Student: The target is a DUF1330 domain-containing protein from Pseudomonadota, possibly a single domain of it: MKTLLTFVLAGILNSSITAYALDVTETKGLAYYISEFEVTDTEGIKPYSAQVTASFQPYGGRYMVRGGKITSLEGKQDKRMVIIAFDSLEQAKAWYYSERYQSLIPIRQKSATATVYFVEGVSLPLNTQNSH

The starting nanobody, numbered sequentially along its chain, is: QVQLVETGGGLVQAGGSLRLSCATSGFTGGKYAMGWYRQAPGKERELVASIFSDGKILYADSVKGRFTISRDNAKNTISLEMNSLKPDDTAVYYCNIEDLDNPGKHNWGQGTQVTVSS

Modelled complex:
């Protein structure tokens, strides 16, 4: 990201104080929908799988993991995982409780077992030059 | 009690413009999504545009660049400017507020019909 510090030569010495002193920005962390799941009916899950992407995309959701292979390092892991990122927890909630996604939940629950939850990511400072 | 009243719907020629307005009252939550949904006959109600309490705005892909959502806190209104209207924009448009501290609790207006003729 570029520094937004801009000096405007307006002929007045005070012209650079406000926007320029606050050109530091900080990006709030993402929110993640996590599903640890096991499919119990491979045919029954298909209508859910066909529709779920369209349900979260209007809310800014995007897959980070969609059932990718897990390499275990410590502990037993025998489930699959979905991770969907959102720009904020509020957007993730708006998706999860939307009429469209809520209508898909029974299809998923009949054909899979899952533990689902949100996790908030860390904040990523883009420029933290202003100490305070 | 939250109340939402839409105005501004009507019949318009393709390529035309409309401005929808939603008068809001009774909502006091700190985290929210406020916006517009639409429902065409035989289809599911879909998100059109939303403003979140943190200021972030979302648009459905089908309306990006043509529609603009705004909120006036002093007047307690949510507005949707609709430009370059297409027949596919024909639907009942609903104002909505969701309290994101109590998710799943949607507050809906009664809807206003928008009809775009070719």
């Amino acid at each position: 990201m570029k520094t937004l510090l801009t000096f405007v030569l307006a002929g007045i010495l005070n012209s650079s104080i406000t926007a320029y002193a606050l050109d530091v920005t900080e990006t709030k962390g993402l929110a993640y929908y996590i599903s640890e799941f096991e499919v119990t009916d491979t045919e029954g899950i298909k209508p859910y799988s066909a529709q779920v992407t369209a349900s979260f995309q209007p809310y800014g959701g995007r897959y980070m993991v969609r059932g990718g292979k897990i390499t275990s390092l410590e502990g037993k892991q025998d489930k699959r995982m979905v991770i969907i990122a959102f720009d904020s927890l509020e957007q993730a909630k708006a998706w999860y409780y939307s009429e469209r996604y809520q209508s898909l939940i029974p299809i998923r629950q009949k054909s899979a077992t899952a533990t689902v939850y949100f996790v908030e990511g860390v904040s990523l400072p883009l420029n933290t030059q202003n100490s305070h | 009690q939250v109340q939402l009243v839409e105005t501004g719907g009507g019949l318009v020629q393709a390529g035309g413009s409309l401005r929808l307005s939603c008068a809001t009252s009774g909502f006091t939550g700190g985290k929210y999504a406020m916006g517009w949904y639409r429902q065409a006959p035989g289809k599911e109600r879909e998100l059109v545009a939303s403003i979140f309490s943190d200021g972030k705005i979302l648009y459905a892909d089908s309306v990006k660049g043509r529609f603009t959502i705004s909120r006036d806190n002093a007047k307690n209104t949510i507005s949707l400017e609709m430009n370059s209207l297409k027949p596919d924009d024909t639907a009942v448009y609903y104002c909505n507020i969701e309290d994101l501290d109590n998710p799943g609790k949607h507050n809906w207006g009664q809807g206003t019909q928008v009809t775009v003729s070719s």

Tutor: Every structure and binding change here is a computer prediction rather than a measurement.

Student: What is the expected outcome of Leu100 to Trp together with Gly104 to Glu?

Tutor: Binding is likely much weaker than for the starting sequence. In CDR3, Leu100 rests on the target's Glu90 and Ala94 and makes a backbone hydrogen bond to Lys93, while Gly104 grazes Tyr97. The candidate has no reliable pose. Larger side chains may crowd this surface, but neither edit can be blamed alone.

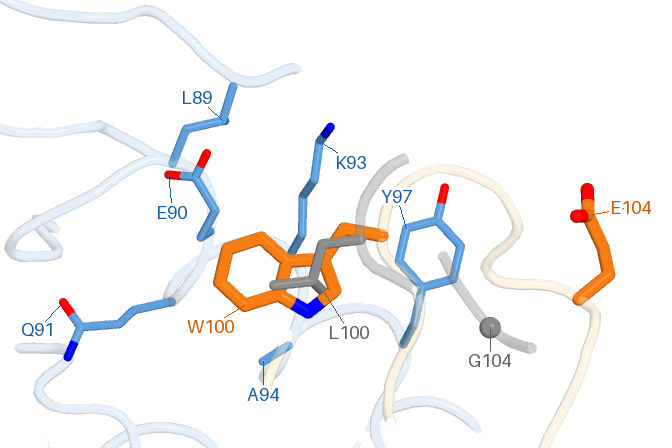
Leu100 to Trp and Gly104 to Glu on the earlier pose near target Glu90, Ala94 and Tyr97, with old side chains gray, new ones orange and target residues blue. In every panel, a dashed line is a polar contact in that particular model; some don't hold up in repeat predictions, and the text doesn't count them.

Student: Is binding diminished with Leu100 to Asn?

Tutor: No, it is predicted to be about the same. The nanobody adopts a different pose, trading the leucine's contacts for a hydrogen bond from Asn100 to the target's Glu99. A polar residue seems tolerable in that arrangement, but the parent sequence keeps leucine.

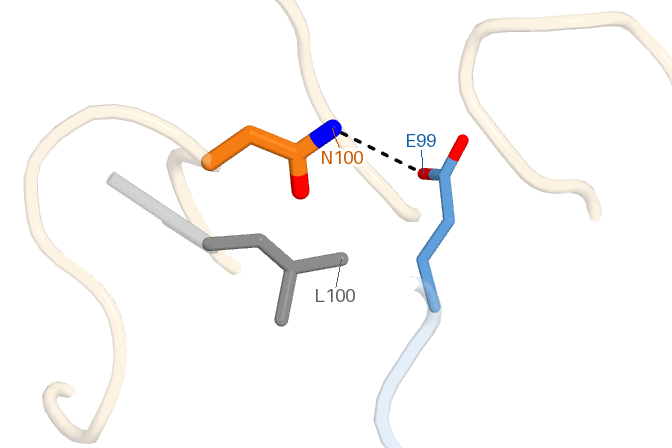
Leu100 to Asn beside target Glu99, with the old binder laid onto the new pose.

Student: Does Lys56 to Leu favour or disfavour binding?

Tutor: The model strongly disfavours it. Lys56, in CDR2, forms a salt bridge with the target's Asp87 and lies against Gln91. With leucine, no dependable pose emerges. Losing the positive charge beside an aspartate is a plausible cause, and lysine stays.

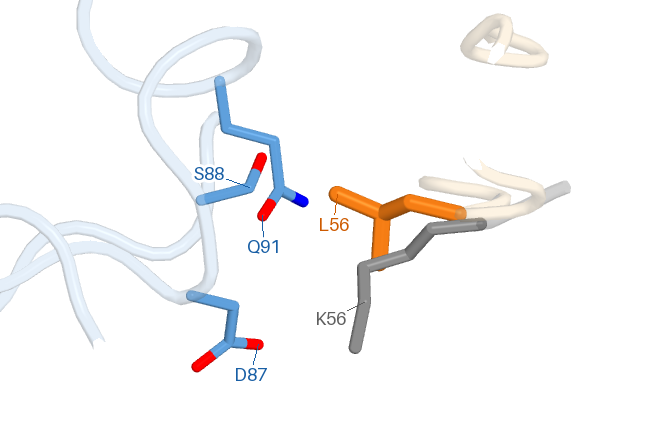
Lys56 to Leu on the earlier pose, near target Asp87 and Gln91.

Student: Is Tyr32 to Leu likely to hurt the interaction?

Tutor: No, it should actually help, by prediction. Neither residue at this CDR1 position keeps a steady contact with the target, but the framework's Trp108 now packs against the target's Glu99 and hydrogen-bonds to it. The effect is presumably indirect, perhaps through how the loops settle. Leu32 joins the parent sequence.

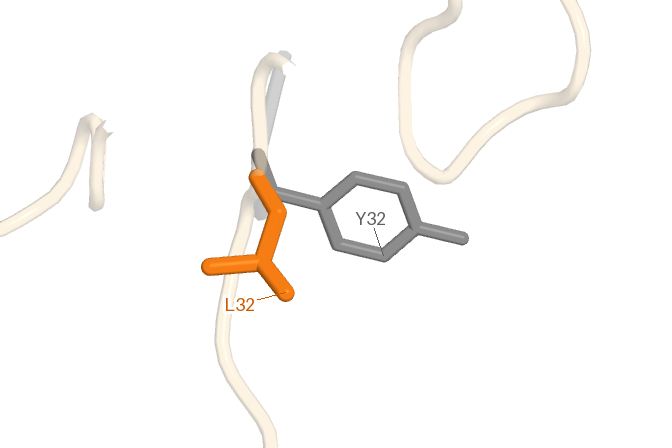
Tyr32 to Leu, with no target residue close enough to draw.

Student: How is His106 to Trp expected to compare with this new parent sequence?

Tutor: Binding is likely to be greatly impaired. His106, in CDR3, hydrogen-bonds to the backbone of the target's Tyr97. Tryptophan lies against Ser98 and Glu99 instead, and the binder's Tyr37 loses its hydrogen bond to the target's Tyr59. The larger ring may fit poorly here, so histidine remains.

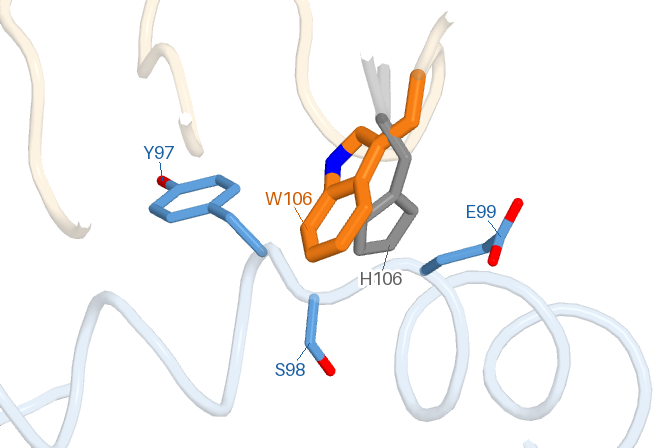
His106 to Trp near target Tyr97, Ser98 and Glu99, with the old binder laid onto the new pose.

Student: Does Lys31 to Ala diminish binding?

Tutor: Yes, the predicted loss is large. Lys31, in CDR1, both leans on the target's Glu90 and forms a salt bridge with it. Alanine has neither the reach nor the charge, which may be why the model cannot place this candidate with confidence. The edit is dropped.

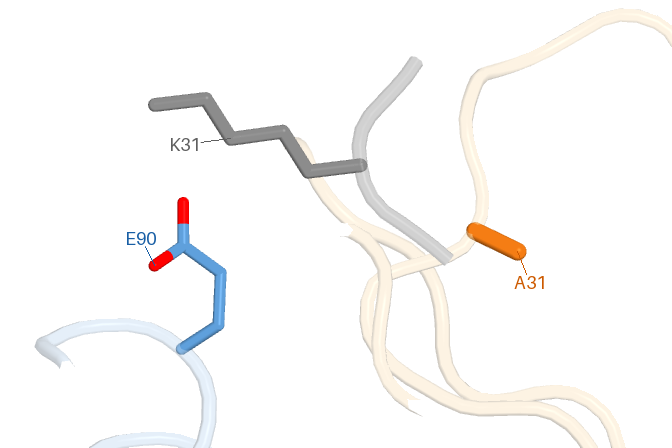
Lys31 to Ala on the earlier pose, beside target Glu90.

Student: Would Phe52 to Ser, combined with Leu58 to Met, favour binding?

Tutor: The pair is predicted to disfavour it heavily. In CDR2, Phe52 covers the target's Glu90, Gln91 and Ala94, while Leu58 sits against Tyr59 and Gln91. The candidate has no trustworthy pose. Serine gives up a broad ring surface, though its effect cannot be separated from methionine's. Neither edit is kept.

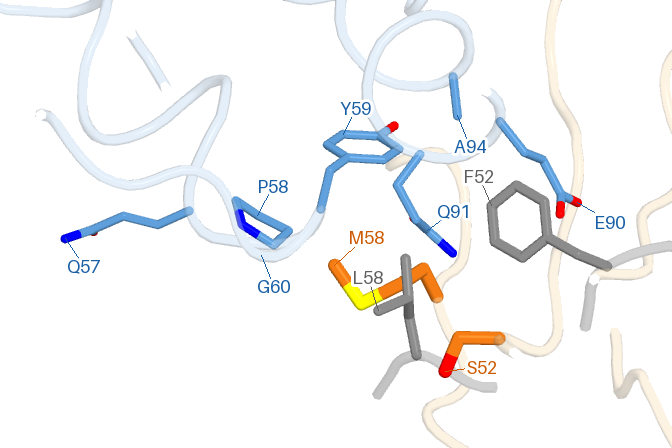
Phe52 to Ser and Leu58 to Met, with target Tyr59, Glu90, Gln91 and Ala94.

Student: Are Ala33 to Leu and Glu98 to Leu likely to hurt when made together?

Tutor: No, the model expects them to help. In CDR1, Ala33 has no steady contact, whereas Leu33 reaches the target's Ala94. In CDR3, Glu98 skims Ala94 and Tyr97, and Leu98 skims only Tyr97. Nonpolar side chains plausibly suit this methyl group and aromatic ring, though neither edit earns the credit alone.

The gain comes even though the binder's Tyr37 loses its hydrogen bond to Tyr59, Leu58 leaves Gln91 and Leu100 leaves Ala94. Both edits enter the parent sequence.

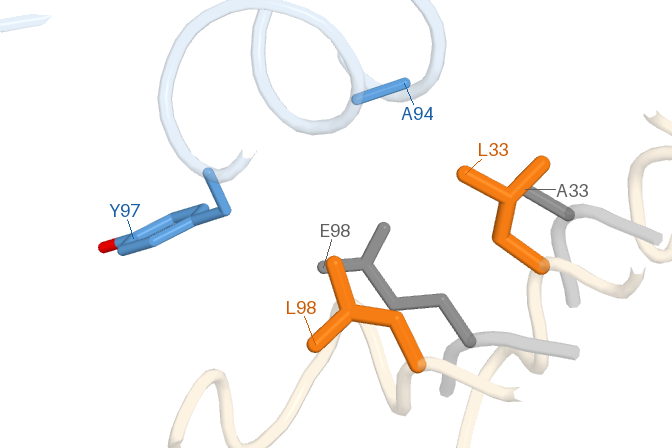
Ala33 to Leu and Glu98 to Leu, near target Ala94 and Tyr97.

Student: What is the expected outcome of Leu98 to Phe?

Tutor: Binding is likely improved over the parent sequence. Where leucine only brushes the target's Tyr97, phenylalanine packs against it, probably because its larger, flat ring suits an aromatic neighbour. The binder's Leu100 also regains Ala94, and Trp108 picks up a hydrogen bond to the target's Glu99. Phe98 is carried forward.

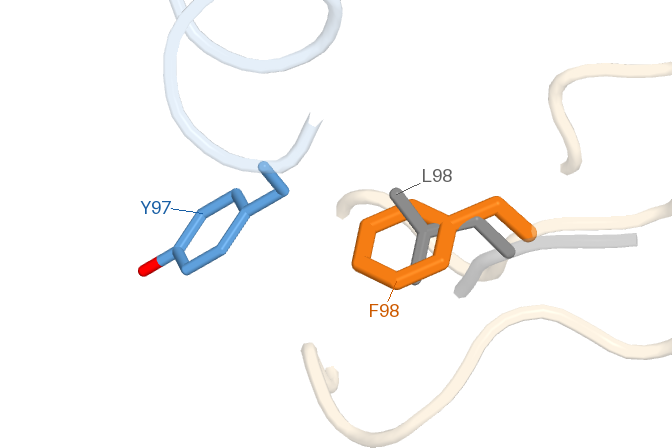
Leu98 to Phe beside target Tyr97.

Student: Is binding diminished by Asp54 to Asn?

Tutor: No, it is computed to be about unchanged. In the starting design, this CDR2 aspartate lies near the like charge of the target's Glu90. In the current parent sequence it has no steady contact, and neither does asparagine, so there may be little repulsion to relieve. Asp54 stays.

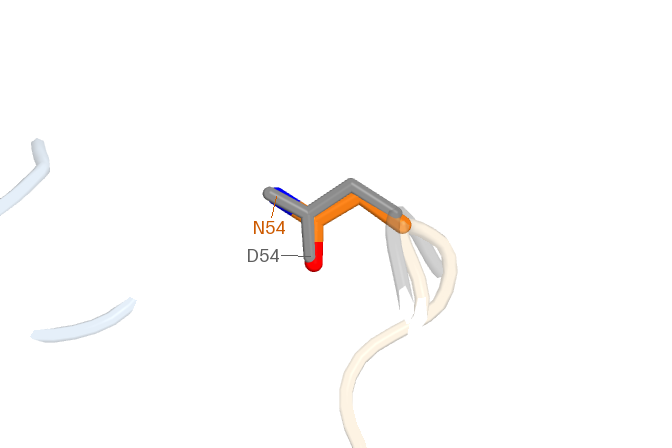
Asp54 to Asn, with no target residue near enough to show.

Student: Which way does Lys56 to Asn push binding?

Tutor: It disfavours binding in the model. By now Lys56 only lightly touches the target's Asp87 and Gln91, and asparagine makes no lasting contact. Such faint contacts explain little, but a longer-range attraction to Asp87 would fit the losses with both leucine and asparagine. Lysine is retained.

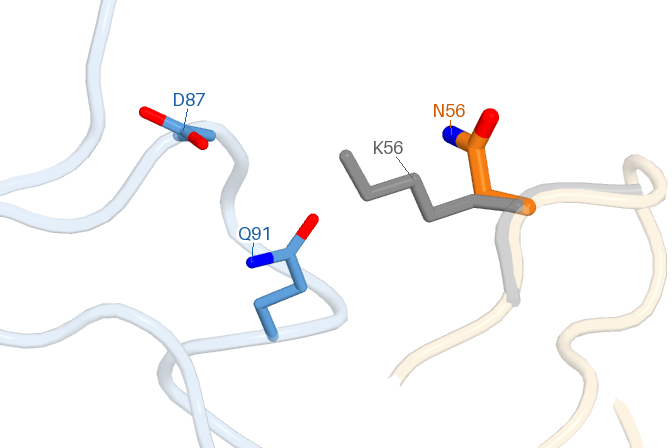
Lys56 to Asn near target Asp87 and Gln91.

Student: Is Lys56 to Asn together with His106 to Trp likely to hurt?

Tutor: Yes, it likely hurts badly. Asn56 just grazes the target's Gln91. Trp106 keeps the hydrogen bond to Tyr97's backbone and adds packing on Ser98 and Glu99. The binder also gains salt bridges from its Glu44 to Arg100 and its Asp101 to Lys93, plus a backbone hydrogen bond between its Ser53 and Glu90.

These added contacts do not explain the loss, although each edit is also predicted to do harm alone. The parent sequence is unchanged.

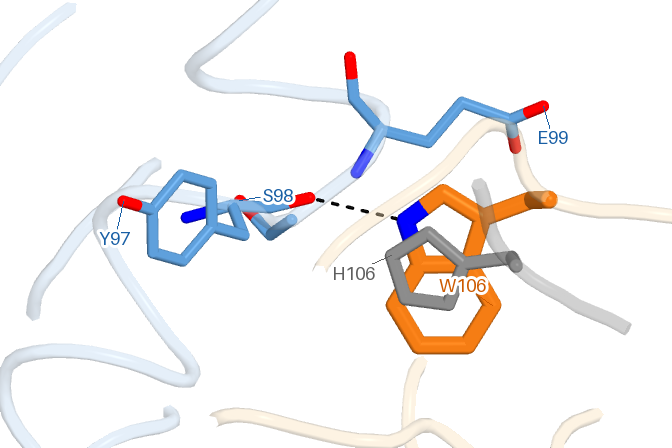
His106 to Trp beside target Tyr97, Ser98 and Glu99.

Student: How should Pro103 to Ser compare with the parent sequence?

Tutor: Predicted binding is far weaker. Both residues rest on the target's Tyr97, so the contacts offer no clear reason. Proline restricts the backbone and may hold CDR3 in a useful shape that serine lets slip. Pro103 stays.

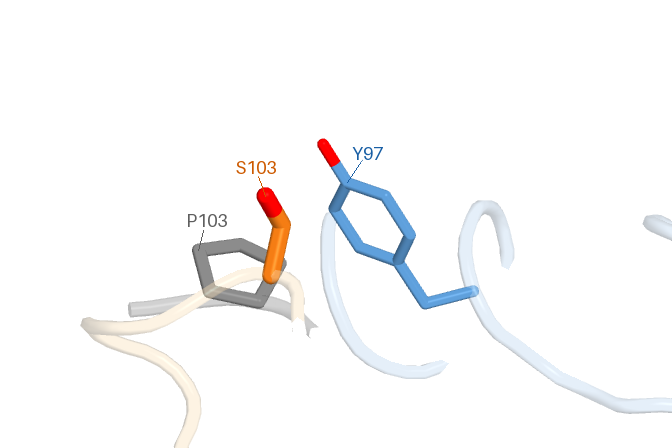
Pro103 to Ser beside target Tyr97.

Student: Does Leu58 to Lys diminish binding?

Tutor: Yes, it is expected to. Leucine packs against the target's Tyr59 and Gln91, while lysine makes only glancing contact with those and with Pro58, Gly60 and Asp87. A flexible, charged chain seems a poor substitute for compact nonpolar packing, so it is not adopted.

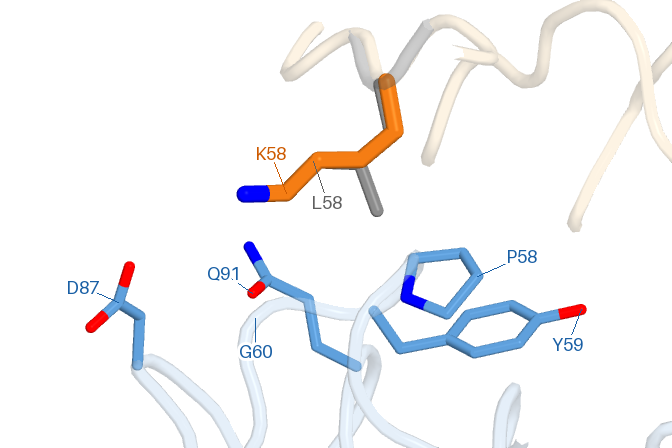
Leu58 to Lys among target Pro58, Tyr59, Gly60, Asp87 and Gln91.

Student: Is Leu100 to Tyr favourable or unfavourable for binding?

Tutor: It is strongly unfavourable in the prediction. Tyrosine still lies against the target's Glu90 and Lys93, but loses leucine's contact with Ala94 and the backbone hydrogen bond to Lys93. The binder's Lys31 also stops packing on Glu90.

New contacts from the binder's Tyr37 to Tyr59, Leu47 to Pro58 and Asp101 to Lys93 do not compensate. Excess bulk would fit this result, the earlier tryptophan candidate and the tolerance of asparagine. Leu100 remains.

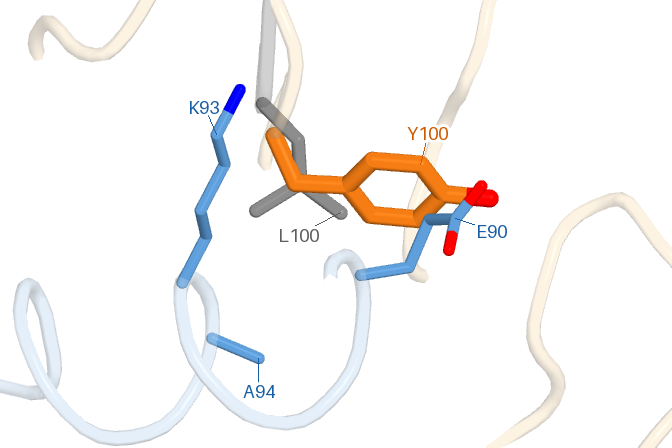
Leu100 to Tyr near target Glu90, Lys93 and Ala94.

Student: Would Leu58 to Ala harm the interaction?

Tutor: Yes, it likely does. Alanine gives up the packing on the target's Tyr59 and Gln91 and scarcely reaches Pro58, while the binder's Trp108 loses its hydrogen bond to Glu99. As with lysine, lost nonpolar packing is the probable cause, and leucine is kept.

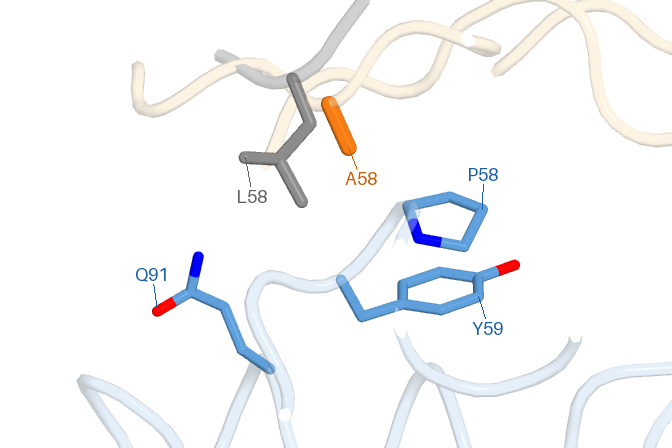
Leu58 to Ala near target Pro58, Tyr59 and Gln91.

Student: Which design comes out best overall?

Tutor: The one carrying Tyr32 to Leu, Ala33 to Leu and Glu98 to Phe, by way of leucine. Its interface is modelled with confidence, and it is predicted to bind far better than the start: QVQLVETGGGLVQAGGSLRLSCATSGFTGGKLLMGWYRQAPGKERELVASIFSDGKILYADSVKGRFTISRDNAKNTISLEMNSLKPDDTAVYYCNIFDLDNPGKHNWGQGTQVTVSS

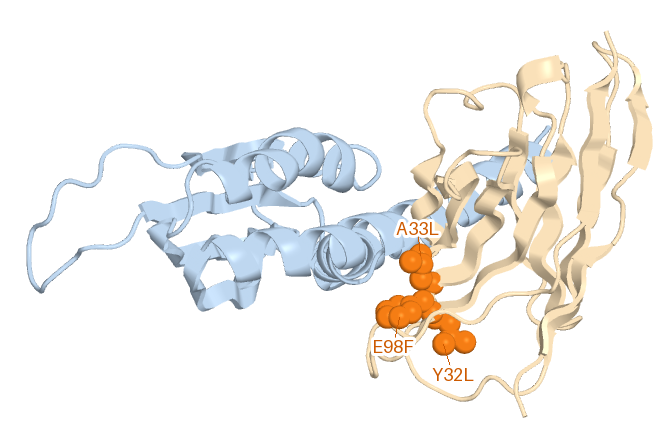
The final complex, with the target pale blue, the binder pale orange and side chains that differ from the start as orange spheres.

Student: So what does this target want from a binder?

Tutor: The predictions favour nonpolar cover for its helical surface. The binder's Phe52 spans Glu90, Gln91 and Ala94, Leu33 meets Ala94, and Leu100 fits against Glu90, Lys93 and Ala94. The target's Tyr97 takes an aromatic ring at binder position 98, a proline at 103 and a backbone hydrogen bond from His106. The binder's Leu47 and Leu58 cover the loop residue Tyr59, and leucine at 32 seems to help indirectly.

The target's acidic residues suit positive partners: Lys31 for Glu90, Lys56 near Asp87, and the framework's Arg45 for Glu99, which Trp108 also contacts, although neither of those last two positions is varied.

The predictions argue against removing either lysine, placing large aromatics at 100 or 106, putting serine at 103, or replacing Leu58 with a tiny or charged residue. They favour a close fit at these positions over simply adding contacts.